# Mutational analysis of a minibinder against calcium and integrin-binding family member 2

Target, calcium and integrin-binding family member 2: MGNKQTIFTDEQLDAYQDCTFFTRKEILRLHGRYYEMAPNVVPMDYTKDPDVKLPMQLIINMPELKENPFKERIVSSFSEDGEGSLSFNDFVDMFSVLSEMAPRELKAIYAFKIYDFNTDNFICKADLEKTLNKLTKEELTEEEITLVCEKVIEEADMDGDGKLGFADFENMISKAPDFLSTFHIRI

Starting minibinder, 90 residues: SSRAEELKRLLERFMRENGANGEAWQLLKKVMVEVMEENEGKGISLQEFQRQTYRTLLRKYLDDDPVAIIFFAFQNVMPLFRELRKFFAQ

The two are predicted to dock like this:
Amino acid sequence: MGNKQTIFTDEQLDAYQDCTFFTRKEILRLHGRYYEMAPNVVPMDYTKDPDVKLPMQLIINMPELKENPFKERIVSSFSEDGEGSLSFNDFVDMFSVLSEMAPRELKAIYAFKIYDFNTDNFICKADLEKTLNKLTKEELTEEEITLVCEKVIEEADMDGDGKLGFADFENMISKAPDFLSTFHIRI
Amino acid sequence: SSRAEELKRLLERFMRENGANGEAWQLLKKVMVEVMEENEGKGISLQEFQRQTYRTLLRKYLDDDPVAIIFFAFQNVMPLFRELRKFFAQ
Repeated sequence: MGNKQTIFTDEQLDAYQDCTFFTRKEILRLHGRYYEMAPNVVPMDYTKDPDVKLPMQLIINMPELKENPFKERIVSSFSEDGEGSLSFNDFVDMFSVLSEMAPRELKAIYAFKIYDFNTDNFICKADLEKTLNKLTKEELTEEEITLVCEKVIEEADMDGDGKLGFADFENMISKAPDFLSTFHIRI
Repeated sequence: SSRAEELKRLLERFMRENGANGEAWQLLKKVMVEVMEENEGKGISLQEFQRQTYRTLLRKYLDDDPVAIIFFAFQNVMPLFRELRKFFAQ
């Protein structure tokens, strides 16, 4: 006869529901996924709010991420400690933003953060070229990638400084307002 | 029906289910169907389909909608591309 184990208090589950787009069942499923990645490190009992983080290398191997060319950038963008490791809260936040329920503005904020490789709050030509290289996997030549990137910056860079701030980025994606509605990962 | 018509139906279903009805998505659908029509009966690979789609967007539509190239590239990791992998595996 096994004991039922309380994983989270009702207050903890209420807090997760208030801060994310997930139900209690989805929070518990996410805990199960997090636990399974490192059962010797991640406790079953979170009522004491344990201070556990999992390294990026475990997170990026999840089926939801392993084929994503931006998996390291995605994980890094949600790592609160800046080290690329994720607490359970960071892990939940990552899937919450990437869920179907997250609003487009929130997705745009994180898309911008993912593409801002040098974290200076701008997407420069080099960042955009790196993005297209990762996405096109040899379907385009370096010259073609540069041409696309120059044209995109020319069209979207309202200040003429040769790089995209968040407002420039948001204006660019507003020309295709349904782009971000297809940007999601299901749990 | 033809493979191009099958692709068109797949794209229209995907776009409906995801609320993807803007000008960039309409252009992507148009171009992807055109590439399949031009290759009807040839059995092109997914990689060659991607290459021809990028080339068409770049050569014909870059000045009109440069963001469409980025949207198609971004689908490489999204649900549409998983559907495309299944489609081209048939």

In the starting model, binder helix 4 lay across a largely hydrophobic target surface that included Y115, L135, V148, V152, M172, F179 and F183. Helix 3 followed a more charged edge containing target E139, E144 and K151, while the binder's N-terminal portion reached target D178, S181 and T182. All structures and binding effects described here were computed, and experiments might give different answers.

Each variant was compared with the parent sequence, meaning the best design up to that point. Residues numbered above 90 belong to the target, and lower numbers belong to the binder unless marked otherwise.

1. The first variant combined Q50->L + F74->L + K86->E. F74, in helix 4, had rested against Y115, F179 and F183, whereas Q50 in helix 3 only grazed E139 and K86 in helix 4 had no lasting partner. Predicted affinity was lower, and the mutations were discarded. The binder shifted, L74 touched only L135, and neither L50 nor E86 engaged the target. Lost aromatic packing was a plausible cause, although no mutation was tested separately.

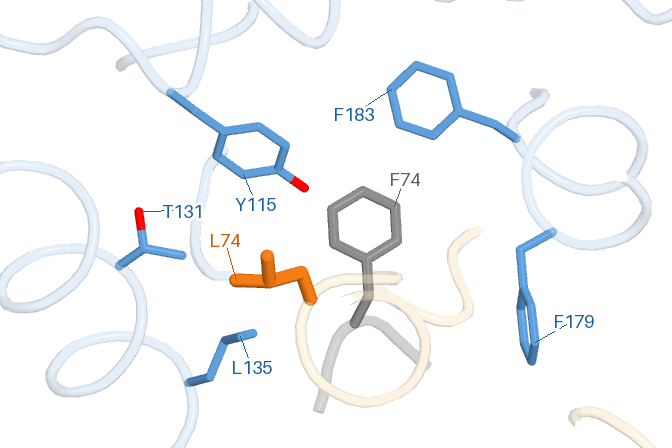
F74->L is shown with the old side chain in gray, the new one in orange, and target residues including Y115, L135, F179 and F183 in blue. Throughout, dashed lines are the polar contacts of just the one model drawn; the text goes by what most predictions agree on, which may be fewer bonds.

2. F74->R placed a charged side chain at the same position, among Y115, F179 and F183. It was predicted to weaken binding greatly and was not kept. The binder could no longer be placed reliably on the target, probably because this nonpolar surface offered little compensation for burying a charge.

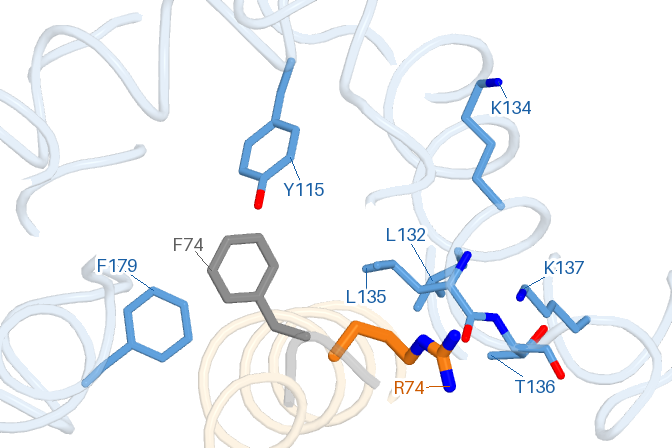
F74->R is superimposed on the parent's pose, near target Y115, L132, L135 and F179.

3. Q47->H changed a helix 3 glutamine that lay just within reach of E139. The variant had lower predicted affinity, so glutamine stayed. Histidine leaned against E139 and hydrogen-bonded to it, and L58 gained contact with V148. These added contacts did not explain the decline.

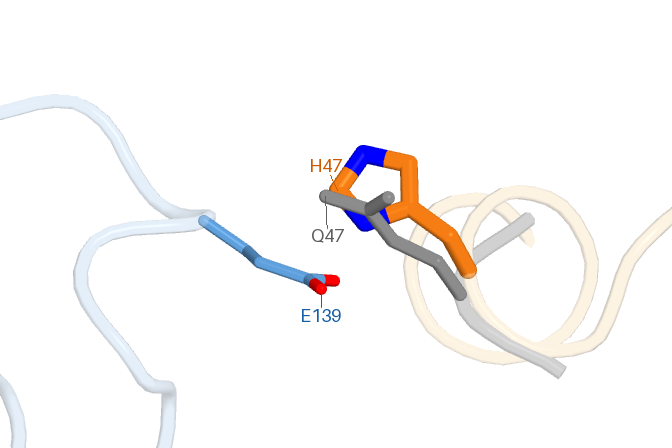
Q47->H is shown beside target E139.

4. In the loop after helix 1, A20->L enlarged a residue that had brushed D178 and T182. Predicted affinity was lower, and alanine was retained. The model gave no dependable binding arrangement, so crowding by the larger side chain could only be conjectured.

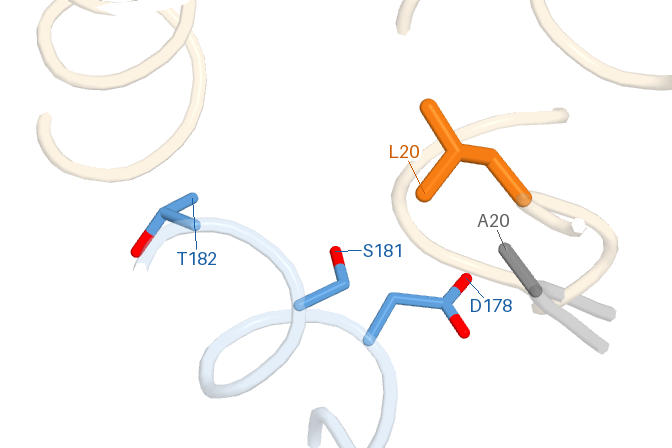
A20->L appears with target D178, S181 and T182.

5. D65->Y replaced an aspartate in the loop between helices 3 and 4 that had no stable contact with the target. The mutation was predicted to strengthen binding and entered the parent sequence. Tyrosine also lacked a lasting partner, but L58 now met V148, A68 met M172, and F71 met L135. The benefit was probably indirect, perhaps through a loop conformation that seated the flanking helices better.

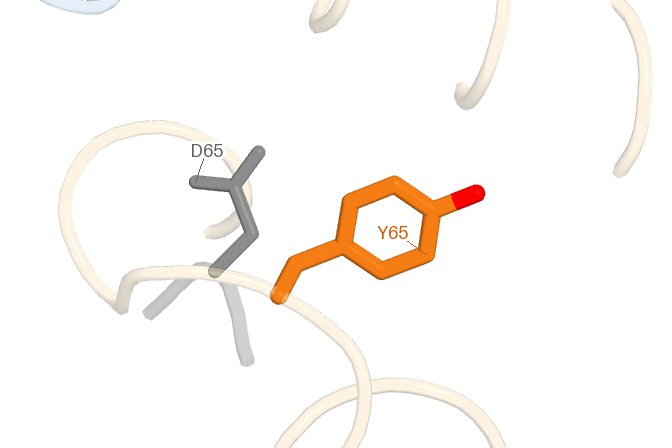
D65->Y is shown with no target residue near enough to draw.

6. L58->V shortened a helix 3 side chain that lay against E144 and V148. Predicted affinity was higher, and the mutation was carried forward. Valine kept those partners and added L140, while R55 reached L140 and E144 and L62 reached V148. A more compact hydrophobic residue may have let the whole helix settle closer.

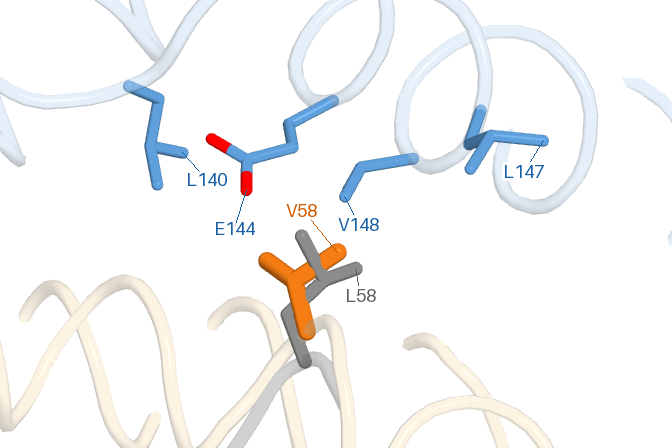
L58->V is shown among target L140, E144, L147 and V148.

7. R51->W exchanged a helix 3 arginine that rested on E139 for a large aromatic residue. This was predicted to weaken binding, and the parent sequence stood. Tryptophan contacted T136 and K137 in an altered pose, in which Y54 left T136 and E139 and Q47 lost the hydrogen bond it had by then formed with E139. Accommodating the ring apparently cost more than its new contacts returned.

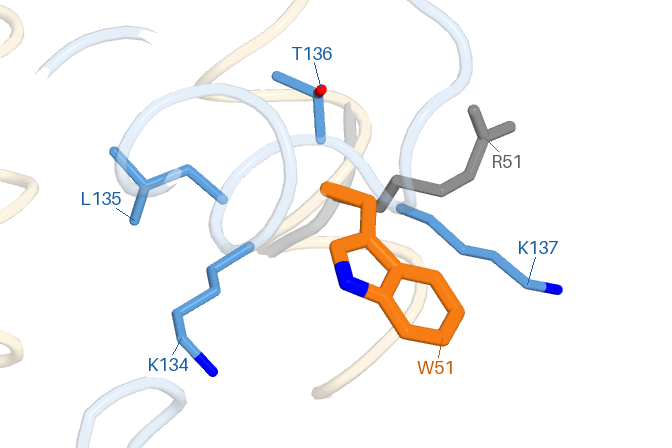
R51->W is shown near target K134, L135, T136 and K137, with the parent binder superimposed on the new pose.

8. F72->N altered a helix 4 phenylalanine that, in the current parent sequence, touched M172, I173, A176 and F179. The variant had higher predicted affinity and became the parent sequence. Asparagine retained only F179, but P66 gained K175, V67 gained M172, and F71 gained V152. Meanwhile G22 and W25 released D178, and R55 released L140. The bulky ring may have prevented neighboring residues from fitting well, despite its own extensive packing.

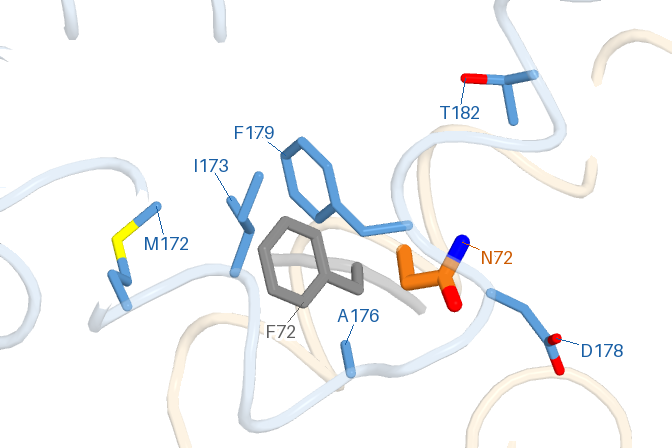
F72->N appears with target residues including M172, I173, A176 and F179.

9. F71->V reduced a helix 4 side chain surrounded by L132, L135, V148, V152 and F179. Predicted affinity was essentially unchanged, and the mutation was not adopted. Valine touched only F179, F74 lost L135, and M78 lost target P69. The contacts did not explain this tolerance, but an aromatic ring seemed dispensable here.

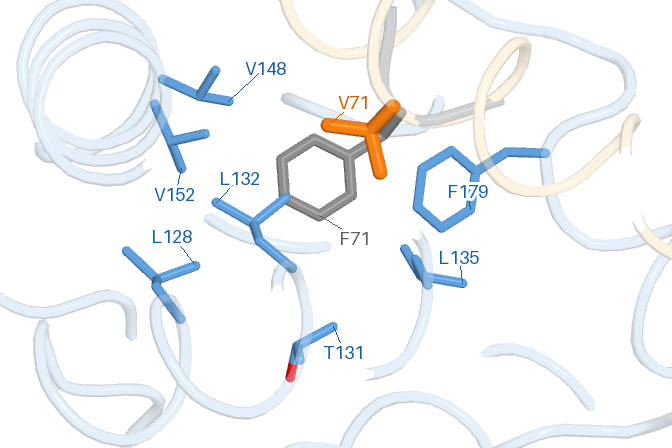
F71->V is shown facing target L132, L135, V148, V152 and F179.

10. V67->E + F71->M + M78->N changed helix 4 along its length. V67 had contacted K151, V152, E155 and M172, F71 had occupied the hydrophobic patch just described, and M78 had met the target loop of E67, N68 and P69. Predicted binding stayed about the same, so the parent sequence was retained. The new glutamate kept valine's contacts and formed a salt bridge with K175, but sat near the negative E155. M71 touched L132, V152 and M172, and N78 kept only target P69. Gains and losses may have offset each other.

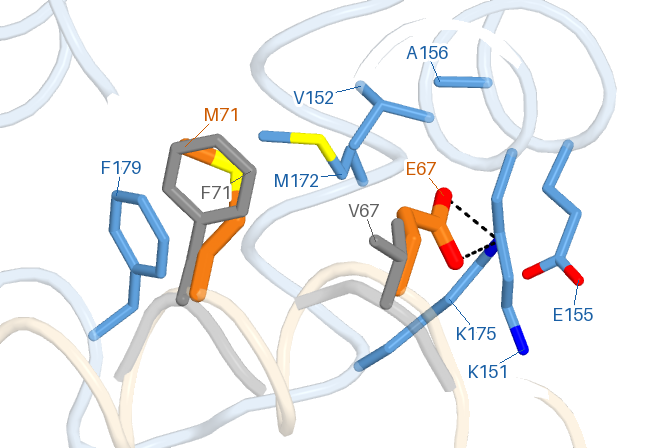
V67->E + F71->M is shown with target K151, V152, E155, M172, K175 and F179.

11. R55->V removed a helix 3 arginine that lay along E144 and formed a salt bridge with it. There was little change in predicted affinity, and arginine stayed. Valine still touched E144, while R59 reached E144 and paired with E143, possibly replacing the lost attraction.

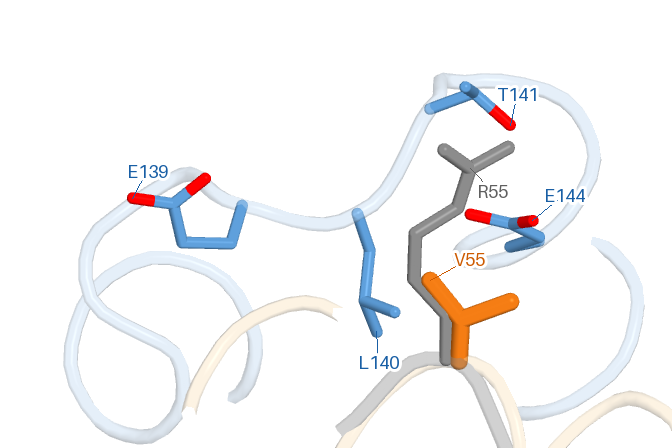
R55->V appears beside target E139, L140, T141 and E144.

12. R51->Y + V58->L + P66->Y affected helix 3 and the following loop. R51 had touched E139, V58 had fitted against L140, E144 and V148, and P66 had met K175. Predicted affinity was far lower, and the variant was dropped. The binder moved, bringing Y51 to L135, T136 and K137 and L58 to L132 and V148, and leaving Y66 without a stable partner. As in variant 7, Q47 and Y54 lost their hold on E139. An aromatic residue at position 51 may again have displaced the helix, although the other mutations could also have contributed.

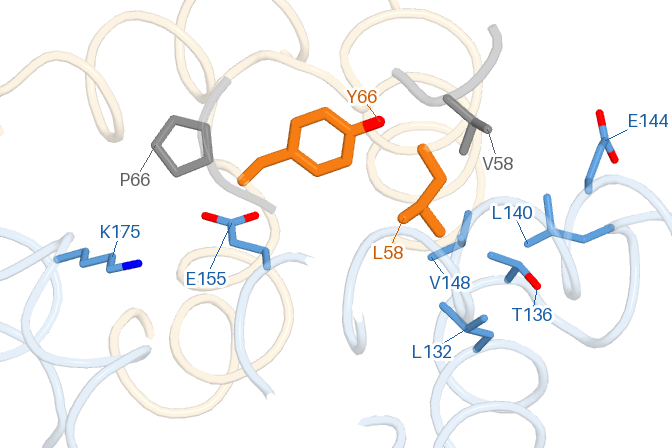
V58->L + P66->Y is shown with target residues including L132, L140, E144, V148 and K175.

13. D63->P + F71->I + F81->E combined peripheral and central mutations. D63, at the end of helix 3, had only skimmed K151, and F81 in helix 4 had lightly touched target E67 and K137. F71 still lay among L132, L135, V148, V152 and F179. Together the mutations were predicted to strengthen binding, and all were carried forward. P63 remained marginal, I71 contacted L132, V148 and F179, and M78 lost target P69. E81 formed a salt bridge with K137, despite the nearby negative charge of target E67. That pairing, a better fit by isoleucine or stiffening by proline could each have helped, but their effects were not separated.

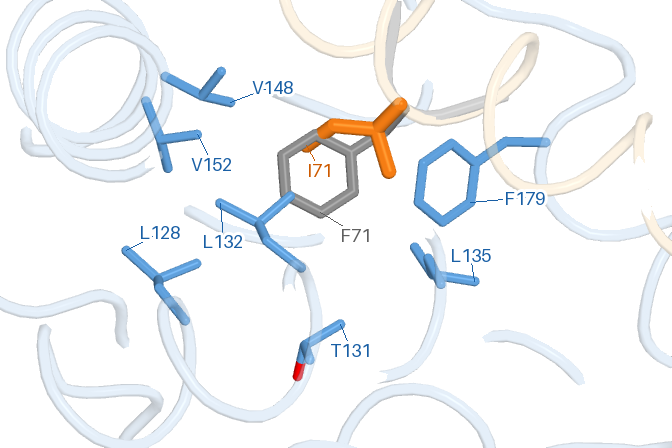
F71->I is shown among target L132, L135, V148, V152 and F179.

14. R59->E reversed the charge of a helix 3 residue that formed a salt bridge with E144. Predicted affinity hardly moved, and the parent sequence was kept. The glutamate sat near E144, where repulsion might have been expected. Solvent screening at this edge may have muted the effect.

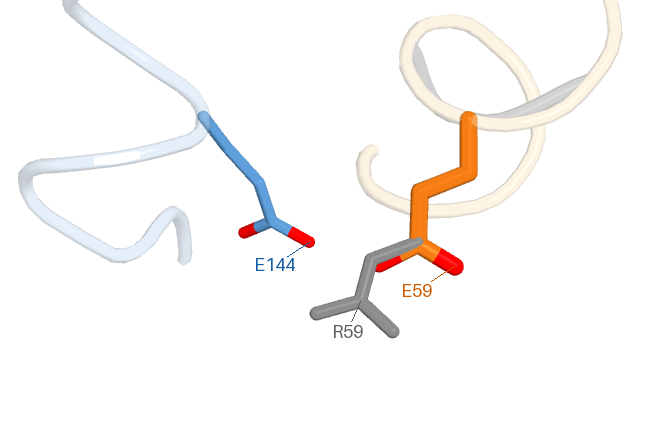
R59->E appears next to target E144.

15. V67->A trimmed the valine at the start of helix 4, which touched K151, V152, E155 and M172. The variant had similar predicted affinity and was not adopted. Alanine retained K151, V152 and the backbone hydrogen bond to E155, suggesting that main-chain placement mattered more here than side-chain size.

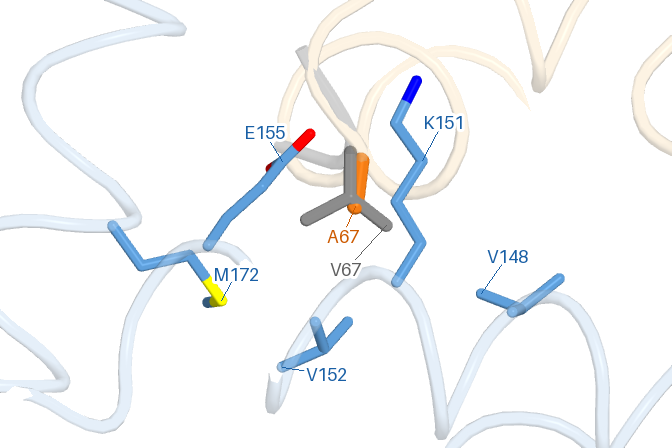
V67->A is shown with target V148, K151, V152, E155 and M172.

The best design overall was variant 13, which carried L58->V + D63->P + D65->Y + F71->I + F72->N + F81->E. Its interface was modelled with confidence, and its predicted affinity was far higher than that of the starting minibinder.

Final sequence: SSRAEELKRLLERFMRENGANGEAWQLLKKVMVEVMEENEGKGISLQEFQRQTYRTLVRKYLPDYPVAIIINAFQNVMPLERELRKFFAQ

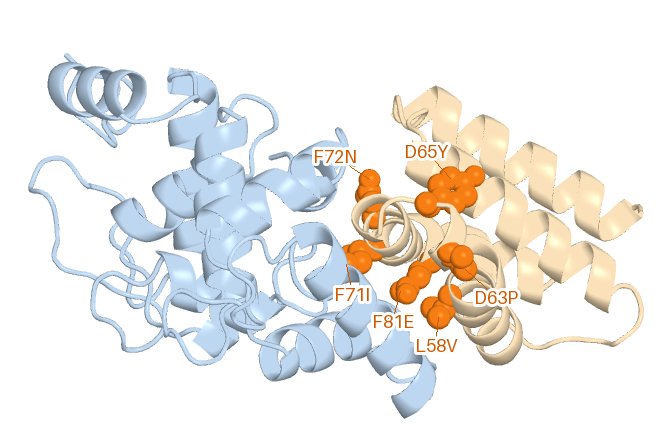
The final complex is shown with the target in pale blue, the binder in pale orange, and side chains that differ from the start as orange spheres.

The predictions favored a binder whose helix 4 covered the target's hydrophobic surface with well-fitted side chains. Phenylalanine was preferred at position 74, where it finally lay against L132, L135 and T136, while position 71 accepted several nonpolar shapes. Position 72 did better with a small polar asparagine, which ultimately hydrogen-bonded to the backbone of F179, as Q75 did to the side of the site at Y115. Position 67 tolerated different side chains while keeping its backbone hydrogen bond to E155, and tyrosine was favored over aspartate at position 65 in the preceding loop.

On helix 3, the models favored a compact valine at position 58, L62 beside L147 and V148, and Q47, R51 and Y54 gathered around E139. The salt bridges from positions 55 and 59 were individually expendable, and E81 opposite K137 was supported only in combination with P63 and I71. The predictions argued against a buried charge at position 74, aromatic residues at positions 51 and 72, histidine at position 47 and leucine at position 20.